# Side-chain replacements in a nanobody against an Arthrobacter glutaredoxin family protein

Our target was a glutaredoxin family protein from an unclassified Arthrobacter.

The target sequence: MTGAVEVFCRTGCGKCSAVRRWLAGLGHPVRMHDVTRDPEAAKRLAELGFTTLPALLTPDGRASAGSDPRTLADQLPMLKTARTDTEPGAPR

The starting nanobody, numbered sequentially along the chain: EVQLVESGGGQVETGGSLRLSCQASGSISDIIFMAWFRQRPGKEREFVATILSQTGPTTYGSSVKGRFTISRDNAKSTVYLQMNSLKPEDTAVYYCYAKMTSGGSWGQGTQVTVSS

The predicted pose of the binder on its target:
């Protein structure tokens, strides 16, 4: 019902692990799909049309690929963090 | 870099069969799966079948399941699509696709025409 962020990856992908940790840090449930082991995952990745891994599909139906958090947040609105860090002006 | 060459297309009557081939060359050790797509007239490209390169499992689009079979010959770096019980709706350009660890490659396509 509440959709996880779906992450399409391959066996041994360090970038995919980093994206999983980043998503967990944002509080999103994550479902990982290994396209080297699951033909249905391979089908879904191929239908999305991305050539880069990891590829992400958010519950609102938007998809993007890559591992850079800023790029992913720009392309996937559900992953944007607000400027609501607890302290305005704090060094980050 | 991977290059893909499709062959085996042609014209066939409803109920007939064809076998498509897709030969891969270049950096083929990087391929993680290969697939067939098709583009019917006036439609977007749609998924037909895939086969995982290392482990061999397959899956199919719902409109072709039970009629089409994807298979491979690793010695020839070739993937096949056996198409049985063909229907006019199967008329399309069929494209081979290879997903590598860091990219993807498409073939140029082969025409299949199923006459009623």
């Amino acid at each position: 019902m509440t959709g996880a962020v779906e992450v399409f990856c391959r066996t041994g992908c360090g970038k995919c692990s980093a994206v999983r940790r980043w998503l967990a840090g944002l509080g999103h449930p994550v479902r990982m799909h290994d396209v080297t082991r699951d033909p249905e995952a391979a089908k879904r990745l191929a239908e999305l049309g991305f050539t880069t891994l990891p590829a992400l599909l958010t519950p609102d139906g938007r998809a993007s690929a890559g591992s850079d958090p800023r790029t992913l947040a720009d392309q996937l609105p559900m992953l944007k963090t607000a400027r609501t860090d607890t302290e305005p002006g704090a060094p980050r | 870099e991977v290059q893909l060459v499709e062959s085996g297309g042609g014209q066939v009557e409803t109920g007939g069969s064809l076998r498509l081939s897709c030969q891969a060359s270049g950096s083929i050790s990087d391929i993680i799966f290969m697939a067939w797509f098709r583009q019917r007239p006036g439609k977007e490209r749609e998924f037909v079948a895939t086969i995982l390169s290392q482990t061999g499992p397959t899956t199919y689009g719902s409109s072709v399941k039970g009629r089409f079979t994807i298979s491979r010959d690793n010695a020839k770096s070739t993937v096949y699509l056996q198409m049985n019980s063909l229907k006019p709706e199967d008329t399309a350009v069929y494209y081979c696709y290879a997903k590598m660890t860091s990219g993807g490659s498409w073939g140029q396509g082969t025409q299949v025409t199923v006459s009623s």

Every structure and every binding outcome here was computed, and none was measured.

## Ser53Trp/Thr101Tyr

For our first mutant, Ser53Trp/Thr101Tyr, we'd expect stronger binding than for the starting design. Binder position 53, in CDR2, made no lasting contact as either serine or tryptophan. In CDR3, Tyr101 lay against the target's Arg10, as threonine had, and the binder's Ile32 now reached that arginine too. An aromatic ring offers arginine a broad surface, which may have helped, although we can't divide the credit. We carried both replacements forward, and this became our best design so far, the incumbent.

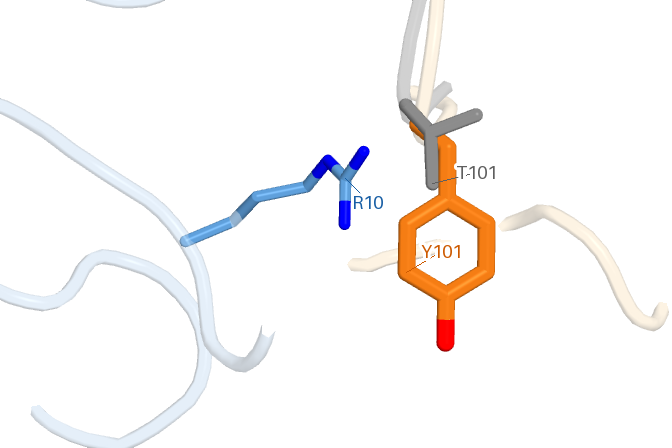
Thr101Tyr beside the target's Arg10, with the old side chain in gray, the new one in orange and target residues in blue. In every panel, a dashed line is a polar contact in that particular model; the text follows the consensus of the predictions, so the two can differ.

## Leu52Ile/Thr59Leu

With Leu52Ile/Thr59Leu, both in CDR2, the binder was predicted to bind less avidly. Ile52 kept leucine's contacts with the target's Arg37, Asp38 and Pro39. Leu59 lay along the target helix at Pro39, Glu40 and Lys43, but without threonine's hydroxyl it gave up a hydrogen bond to Glu40. That seemed the likeliest cost, though the binder's Ile32 also lost Arg10. The incumbent stayed.

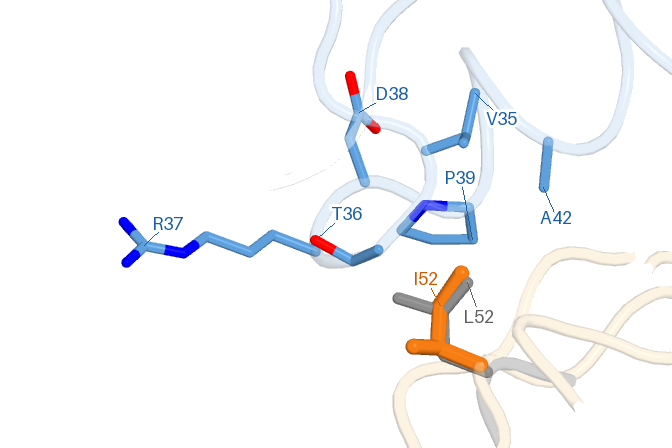
Leu52Ile and the target stretch from Val35 to Pro39, with Ala42.

## Phe33Tyr/Thr50Asn/Tyr97Asp

Carrying Phe33Tyr/Thr50Asn/Tyr97Asp, the binder was predicted to bind far worse than the incumbent, and it could not be placed reliably on the target. In CDR1, Phe33 had rested on a hydrophobic patch formed by the target's Val35, Ala42, Leu45 and Ala46. Thr50, in CDR2, had touched the target's Pro39, while Tyr97, in CDR3, had only grazed its Phe50 and Thr51. Each replacement added polarity near nonpolar surface, so any could have been responsible.

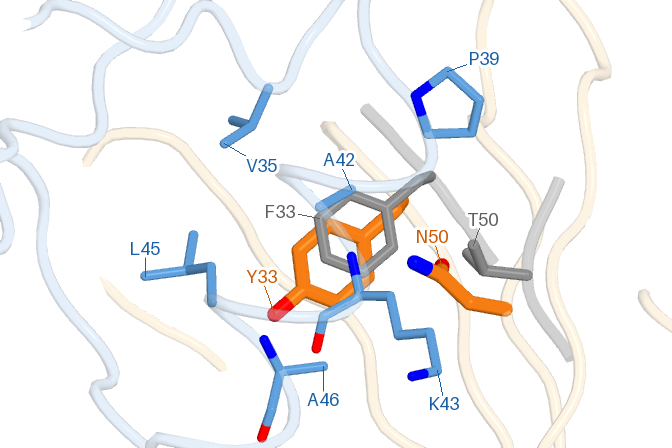
Phe33Tyr and Thr50Asn among the target's Val35, Pro39, Ala42, Lys43, Leu45 and Ala46.

## Ile32Asn

For the Ile32Asn mutant, we'd expect weaker binding than the incumbent's. This CDR1 isoleucine had spanned the target's loop residues Arg10, Val35 and Thr36, whereas asparagine reached only Thr36. Since nothing else was replaced, we can infer that a small polar amide covered this surface less well than a hydrocarbon side chain.

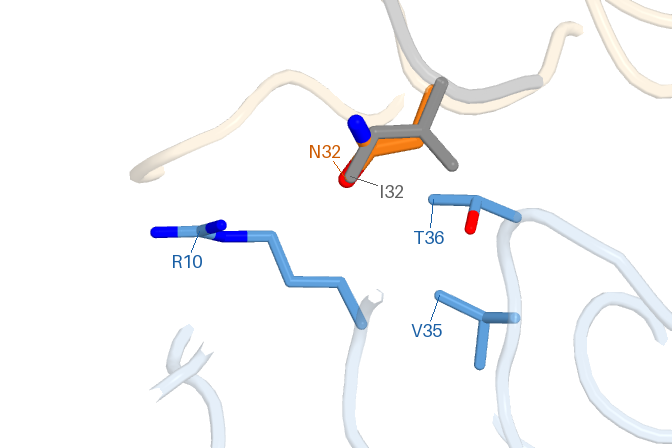
Ile32Asn next to the target's Arg10, Val35 and Thr36.

## Phe33Asp/Thr58Arg/Gly104Lys

With Phe33Asp/Thr58Arg/Gly104Lys, the binder was expected to bind far less avidly, and no credible complex emerged. Thr58 in CDR2 and Gly104 in CDR3 had been marginal, brushing the target's Pro39 and Thr51 respectively. Suspicion fell mainly on Asp33, because burying a carboxylate against the hydrophobic patch would strip away its water with little in return. Still, the new positive charges could also have contributed.

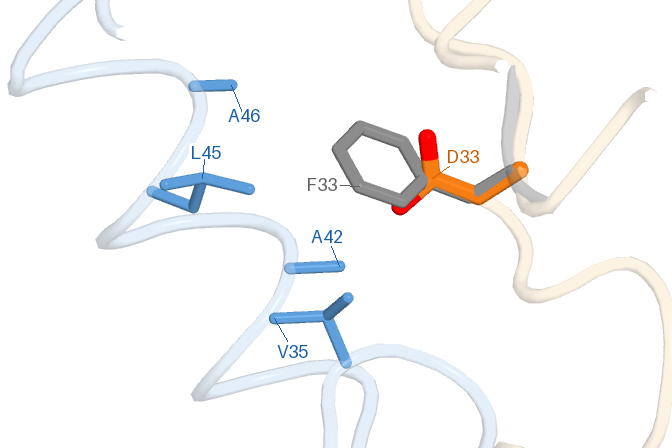
Phe33Asp laid onto the earlier design's pose, beside the target's Val35, Ala42, Leu45 and Ala46.

## Thr58Val/Gly104Ser

Carrying Thr58Val/Gly104Ser, the binder was predicted to bind much like the incumbent. Val58 still only skimmed the target's Pro39, and Ser104 only skimmed its Thr51. The binder's Lys99 lost touch with the target's Leu53, at no evident net cost. These modest changes at the rim apparently added little, and we kept neither.

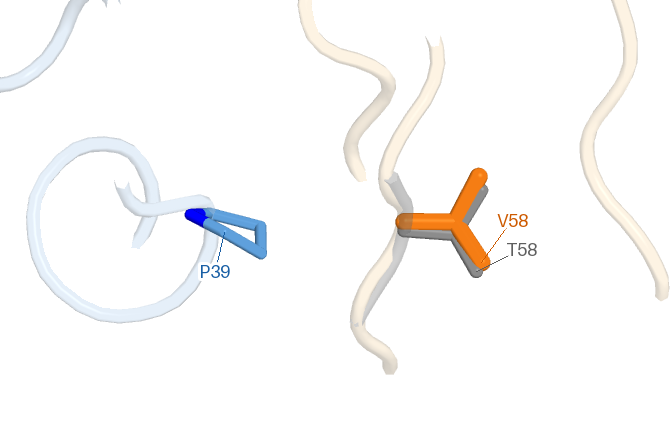
Thr58Val near the target's Pro39.

## Ile32Met/Leu52Val/Pro57Arg

For Ile32Met/Leu52Val/Pro57Arg, we'd expect binding on par with the incumbent's. Met32 kept isoleucine's partners and extended to the target's Leu53, which the binder's Lys99 no longer touched. The shorter Val52 held the target's Arg37 and Pro39 but let go of Asp38. In CDR2, Arg57 preserved proline's contact with Pro39 and added a hydrogen bond to the backbone of Arg37. Gains and losses may have cancelled, and the incumbent stood.

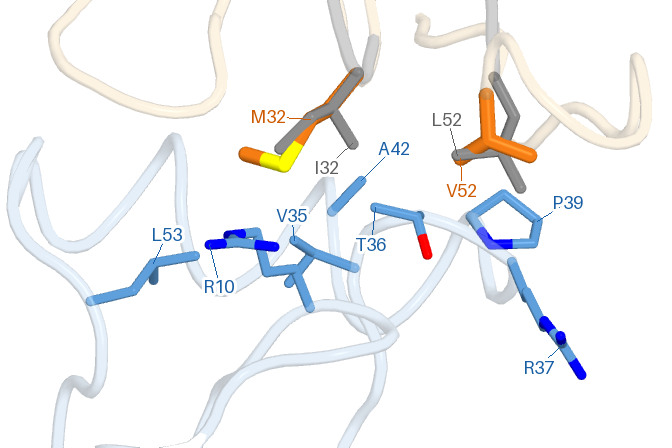
Leu52Val and Ile32Met with the target's Arg10, Val35, Thr36, Arg37, Pro39, Ala42 and Leu53.

## Phe33Leu

With Phe33Leu, the binder was predicted to bind far less avidly, and its position on the target became uncertain. This single replacement told us something the earlier combinations could not. Leucine is thoroughly hydrophobic, yet it did not substitute for phenylalanine. The patch between the target's Val35 and the helix face at Ala42, Leu45 and Ala46 seemed to need the size and flat shape of the ring as well.

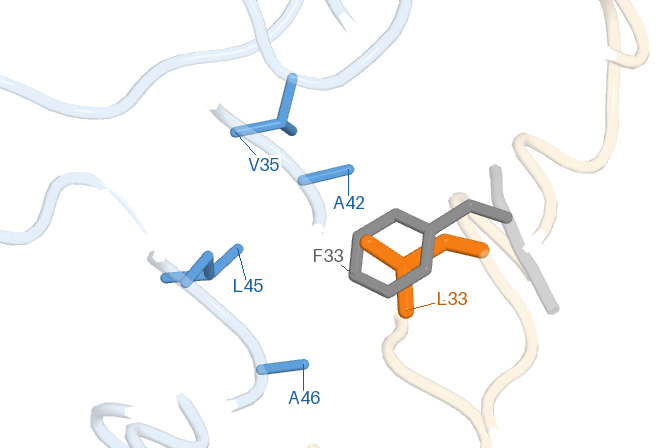
Phe33Leu facing the target's Val35, Ala42, Leu45 and Ala46.

## Leu52Ile/Pro57Ala

Carrying Leu52Ile/Pro57Ala, the binder was modelled as binding about as well as the incumbent, which stayed in place. Ile52 kept the target's Arg37, Asp38 and Pro39 and added Thr36, while Ala57 still met Pro39. Proline's ring therefore looked dispensable. Because isoleucine was tolerated here, Thr59Leu became the stronger suspect for the earlier decline with Leu52Ile/Thr59Leu.

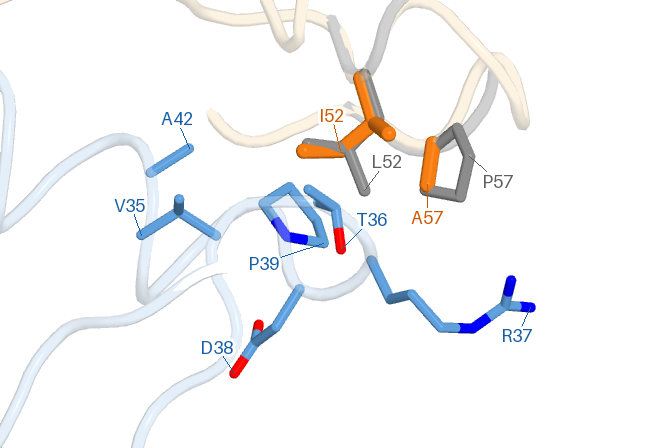
Leu52Ile and Pro57Ala along the target's Val35 to Pro39, with Ala42.

## Ile32Arg

For the Ile32Arg mutant, we'd expect much weaker binding, and there was no trustworthy complex to inspect. Isoleucine had lain against the target's Arg10, Val35 and Thr36. An arginine there would bring a bulky positive group close to Arg10, so repulsion and crowding were both plausible explanations.

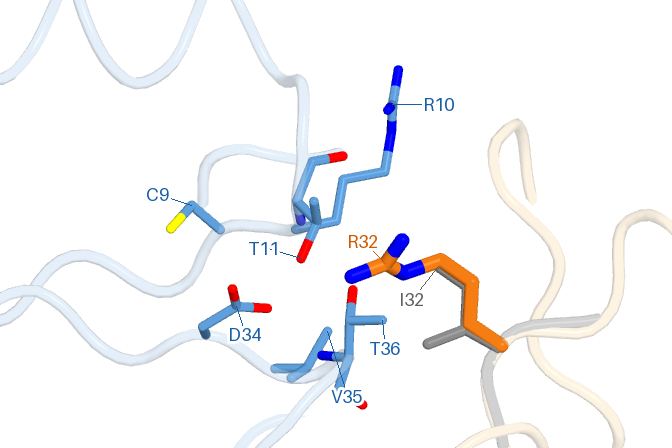
Ile32Arg laid onto the earlier design's pose, near the target's Cys9 to Thr11 and Asp34 to Thr36.

## Ile32Leu/Phe33Val

With Ile32Leu/Phe33Val, the binder was expected to bind far less avidly, and it found no dependable position on the target. These CDR1 neighbours had together covered the surface from the target's Arg10 across Val35 to Leu45 and Ala46. Valine is smaller even than the leucine that had fallen short at binder position 33, so losing the ring was probably enough, although this pair could not clear Leu32.

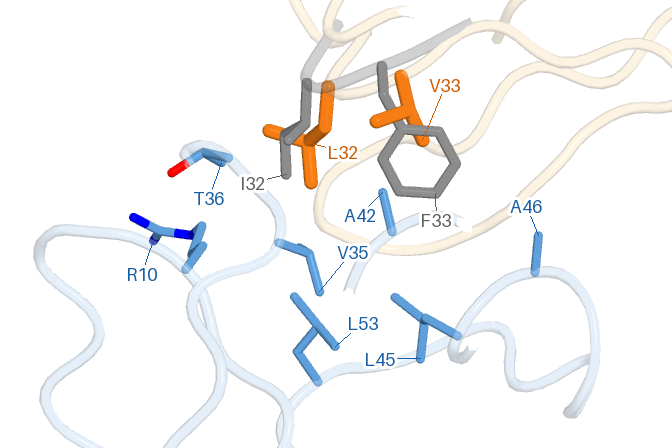
Ile32Leu and Phe33Val with the target's Arg10, Val35, Thr36, Ala42, Leu45, Ala46 and Leu53.

## Phe33Pro

Carrying Phe33Pro, the binder was predicted to bind far worse, with no convincing arrangement of the two proteins. Proline's compact ring folds back onto its own backbone, so it probably could not fill the space phenylalanine had occupied against the target's hydrophobic patch. It also restricts the backbone and may have distorted CDR1.

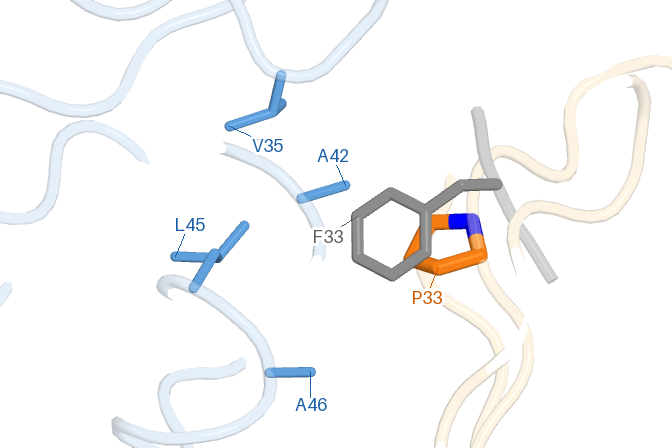
Phe33Pro opposite the target's Val35, Ala42, Leu45 and Ala46.

## Ile32Leu/Gly104Ser

For Ile32Leu/Gly104Ser, we'd expect binding comparable to the incumbent's, and we carried neither replacement forward. Leu32 held the target's Arg10 and Thr36 but not Val35. Ser104 again merely grazed the target's Thr51, and the binder's Lys99 again lost the target's Leu53. So leucine looked acceptable at position 32, which pointed back to valine as the trouble in Ile32Leu/Phe33Val. It also suggested that asparagine had cost more than just the Val35 contact.

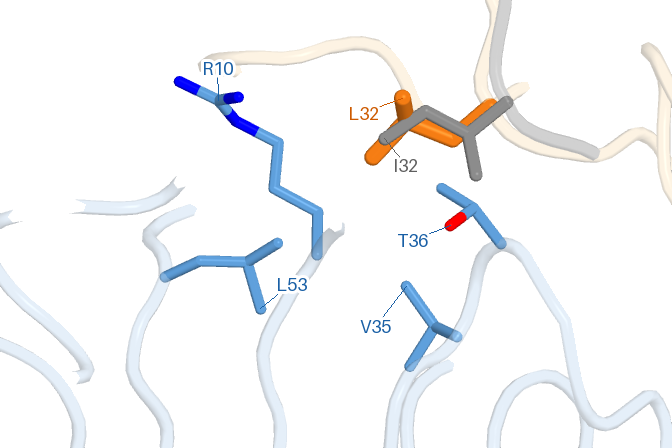
Ile32Leu beside the target's Arg10, Val35, Thr36 and Leu53.

## Leu52Thr/Tyr101Phe

With Leu52Thr/Tyr101Phe, the binder was predicted to bind far less avidly, and the complex could not be modelled with confidence. Leu52 had covered the target's Arg37 to Pro39, and Tyr101 had lain against its Arg10. Threonine resembles the valine tolerated earlier at position 52, but swaps a methyl for a hydroxyl, while phenylalanine removes tyrosine's hydroxyl. Either change might have mattered, and the old contacts did not explain so large a drop.

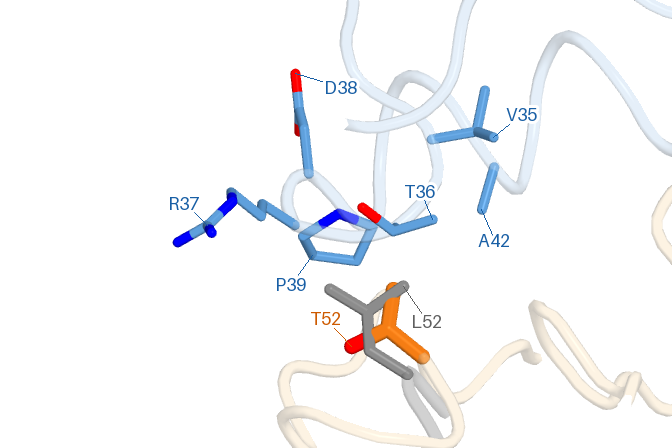
Leu52Thr by the target's Val35 to Pro39, with Ala42.

## Phe33Arg/Lys99Arg/Tyr101Trp

Carrying Phe33Arg/Lys99Arg/Tyr101Trp, the binder was predicted to bind much worse, and it had no reliable placement. In CDR3, Lys99 had touched the target's Leu45, Thr51 and Leu53 and hydrogen-bonded to the Thr51 backbone. The mutant put guanidinium groups at that site and at the hydrophobic patch, and a larger ring beside the target's Arg10. Losing Phe33 could have sufficed, so we learned little about the other replacements.

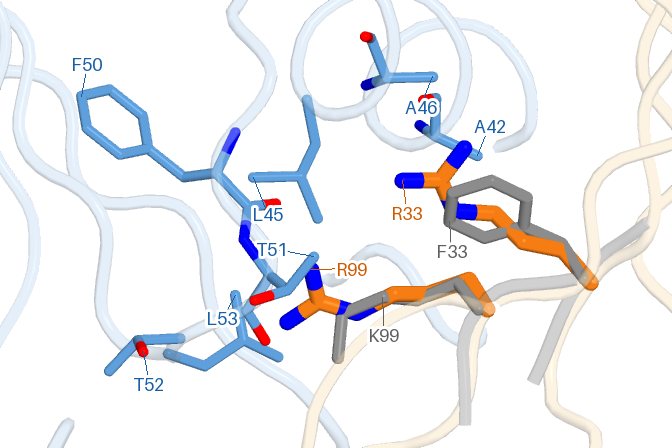
Phe33Arg and Lys99Arg laid onto the earlier design's pose, with the target's Ala42, Leu45, Ala46 and Phe50 to Leu53.

## Thr59Tyr/Tyr97Asp/Gly104Ala

For Thr59Tyr/Tyr97Asp/Gly104Ala, we'd expect far weaker binding, and the modelled complex was too uncertain to read. Tyrosine at 59 might have crowded the target's Pro39 and Lys43 and forfeited threonine's hydrogen bond to Glu40. Asp97 replaced a ring with a charge near the target's Phe50, as it had in another sharply weakened prediction. Ala104 seemed the mildest change, given that serine was tolerated, but none was tested alone.

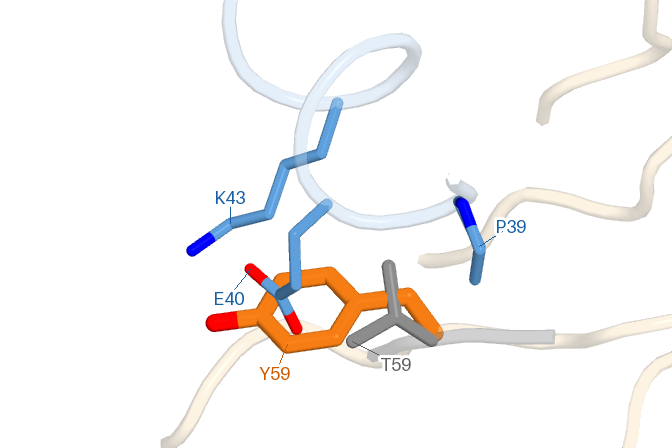
Thr59Tyr laid onto the earlier design's pose, next to the target's Pro39, Glu40 and Lys43.

## Gly104Ile

With Gly104Ile, the binder was predicted to bind more avidly. Glycine had scarcely reached the target's Thr51, but isoleucine settled against it. The binder's Lys99 gave up its own packing against Thr51 while keeping the hydrogen bond to its backbone. Since serine had added nothing evident, we can infer that this position benefited from a larger nonpolar side chain able to span the gap. This mutant became the incumbent.

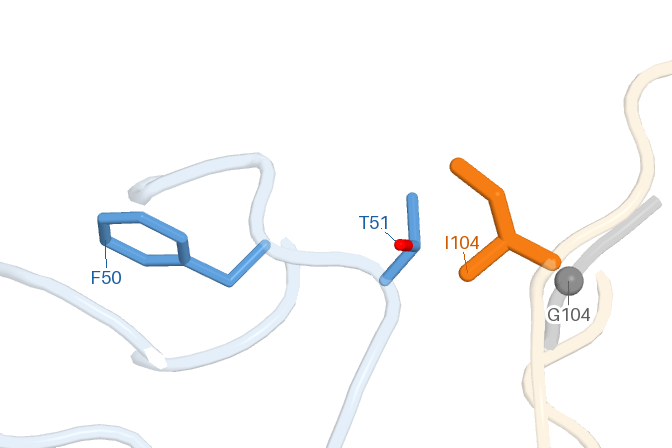
Gly104Ile beside the target's Phe50 and Thr51.

## Ile32Leu/Lys99Phe/Tyr101Asp

Carrying Ile32Leu/Lys99Phe/Tyr101Asp, the binder was predicted to bind better than the new incumbent. Phe99 kept lysine's contacts with the target's Leu45 and Leu53 and also lay against its Thr51 and Thr52. Asp101 stayed beside the target's Arg10 and now formed a salt bridge with it. Leu32 again touched Arg10 and Thr36 without Val35.

There was a price, because the hydrogen bonds to the target's Thr51 from the binder's Lys99 and from the backbone of its Gly103 disappeared. A ring on largely nonpolar surface and a complementary charge at Arg10 plausibly outweighed that loss, though we can't credit either separately. We carried all three replacements forward.

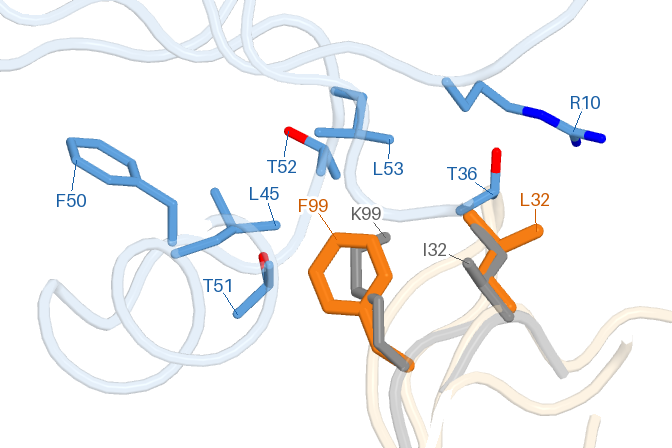
Lys99Phe and Ile32Leu with the target's Arg10, Thr36, Leu45 and Phe50 to Leu53.

## Leu52Arg

For the Leu52Arg mutant, we'd expect binding far weaker than the incumbent's. Arg52 touched the target's Thr36 and hydrogen-bonded to its backbone, but it abandoned Arg37, Asp38 and Pro39, which leucine had covered. The new bond apparently could not repay the lost packing, and a positive charge near the target's Arg37 may have added to the cost. We kept leucine.

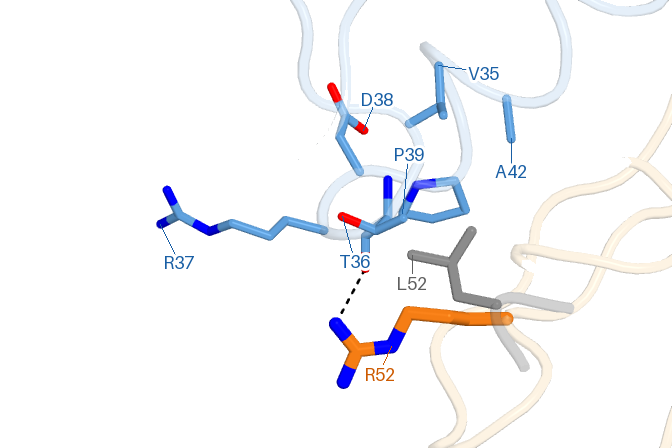
Leu52Arg along the target's Val35 to Pro39, with Ala42.

## What this target wants from a binder

The best design overall differed from the start by Ile32Leu/Ser53Trp/Lys99Phe/Thr101Asp/Gly104Ile. It was predicted to bind far better than the starting nanobody, through a confidently modelled interface.

Its sequence: EVQLVESGGGQVETGGSLRLSCQASGSISDILFMAWFRQRPGKEREFVATILWQTGPTTYGSSVKGRFTISRDNAKSTVYLQMNSLKPEDTAVYYCYAFMDSGISWGQGTQVTVSS

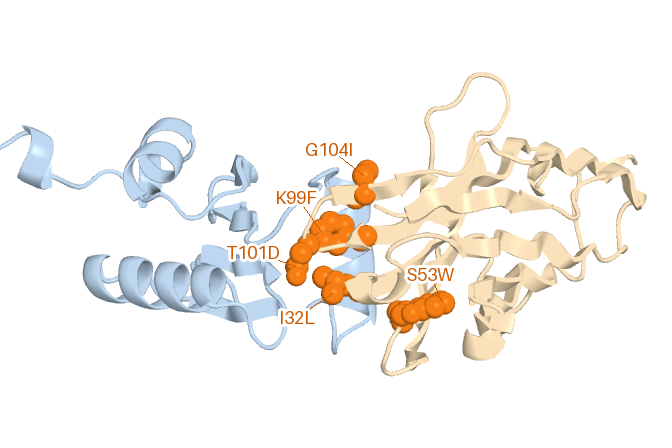
The whole final complex, with the target in pale blue, the binder in pale orange and the side chains that differ from the start as orange spheres.

Above all, the predictions favored phenylalanine at binder position 33, on the target's Val35, Ala42, Leu45 and Ala46. Every mutant that replaced it fared far worse. The framework's Phe37 and Phe47, never varied, covered more of the same target helix.

In CDR3, they favored isoleucine at 104 against the target's Thr51. As part of one combination, they also favored phenylalanine at 99, over the target's Leu45 and Thr51 to Leu53, and aspartate at 101, opposite its Arg10. Elsewhere they preferred nonpolar, nonaromatic side chains at 32, against Arg10 and Thr36, and at 52, against Arg37 to Pro39. Threonine at 59, with its hydrogen bond to the target's Glu40, looked worth keeping. Binder positions 57 and 58 appeared more forgiving, and Trp53 had no demonstrated role of its own.

The predictions argued against arginine at binder positions 32 and 52, asparagine at 32 and, less directly, aspartate at 97. Across these mutants, they tended to reward well-fitted nonpolar packing more than an extra hydrogen bond.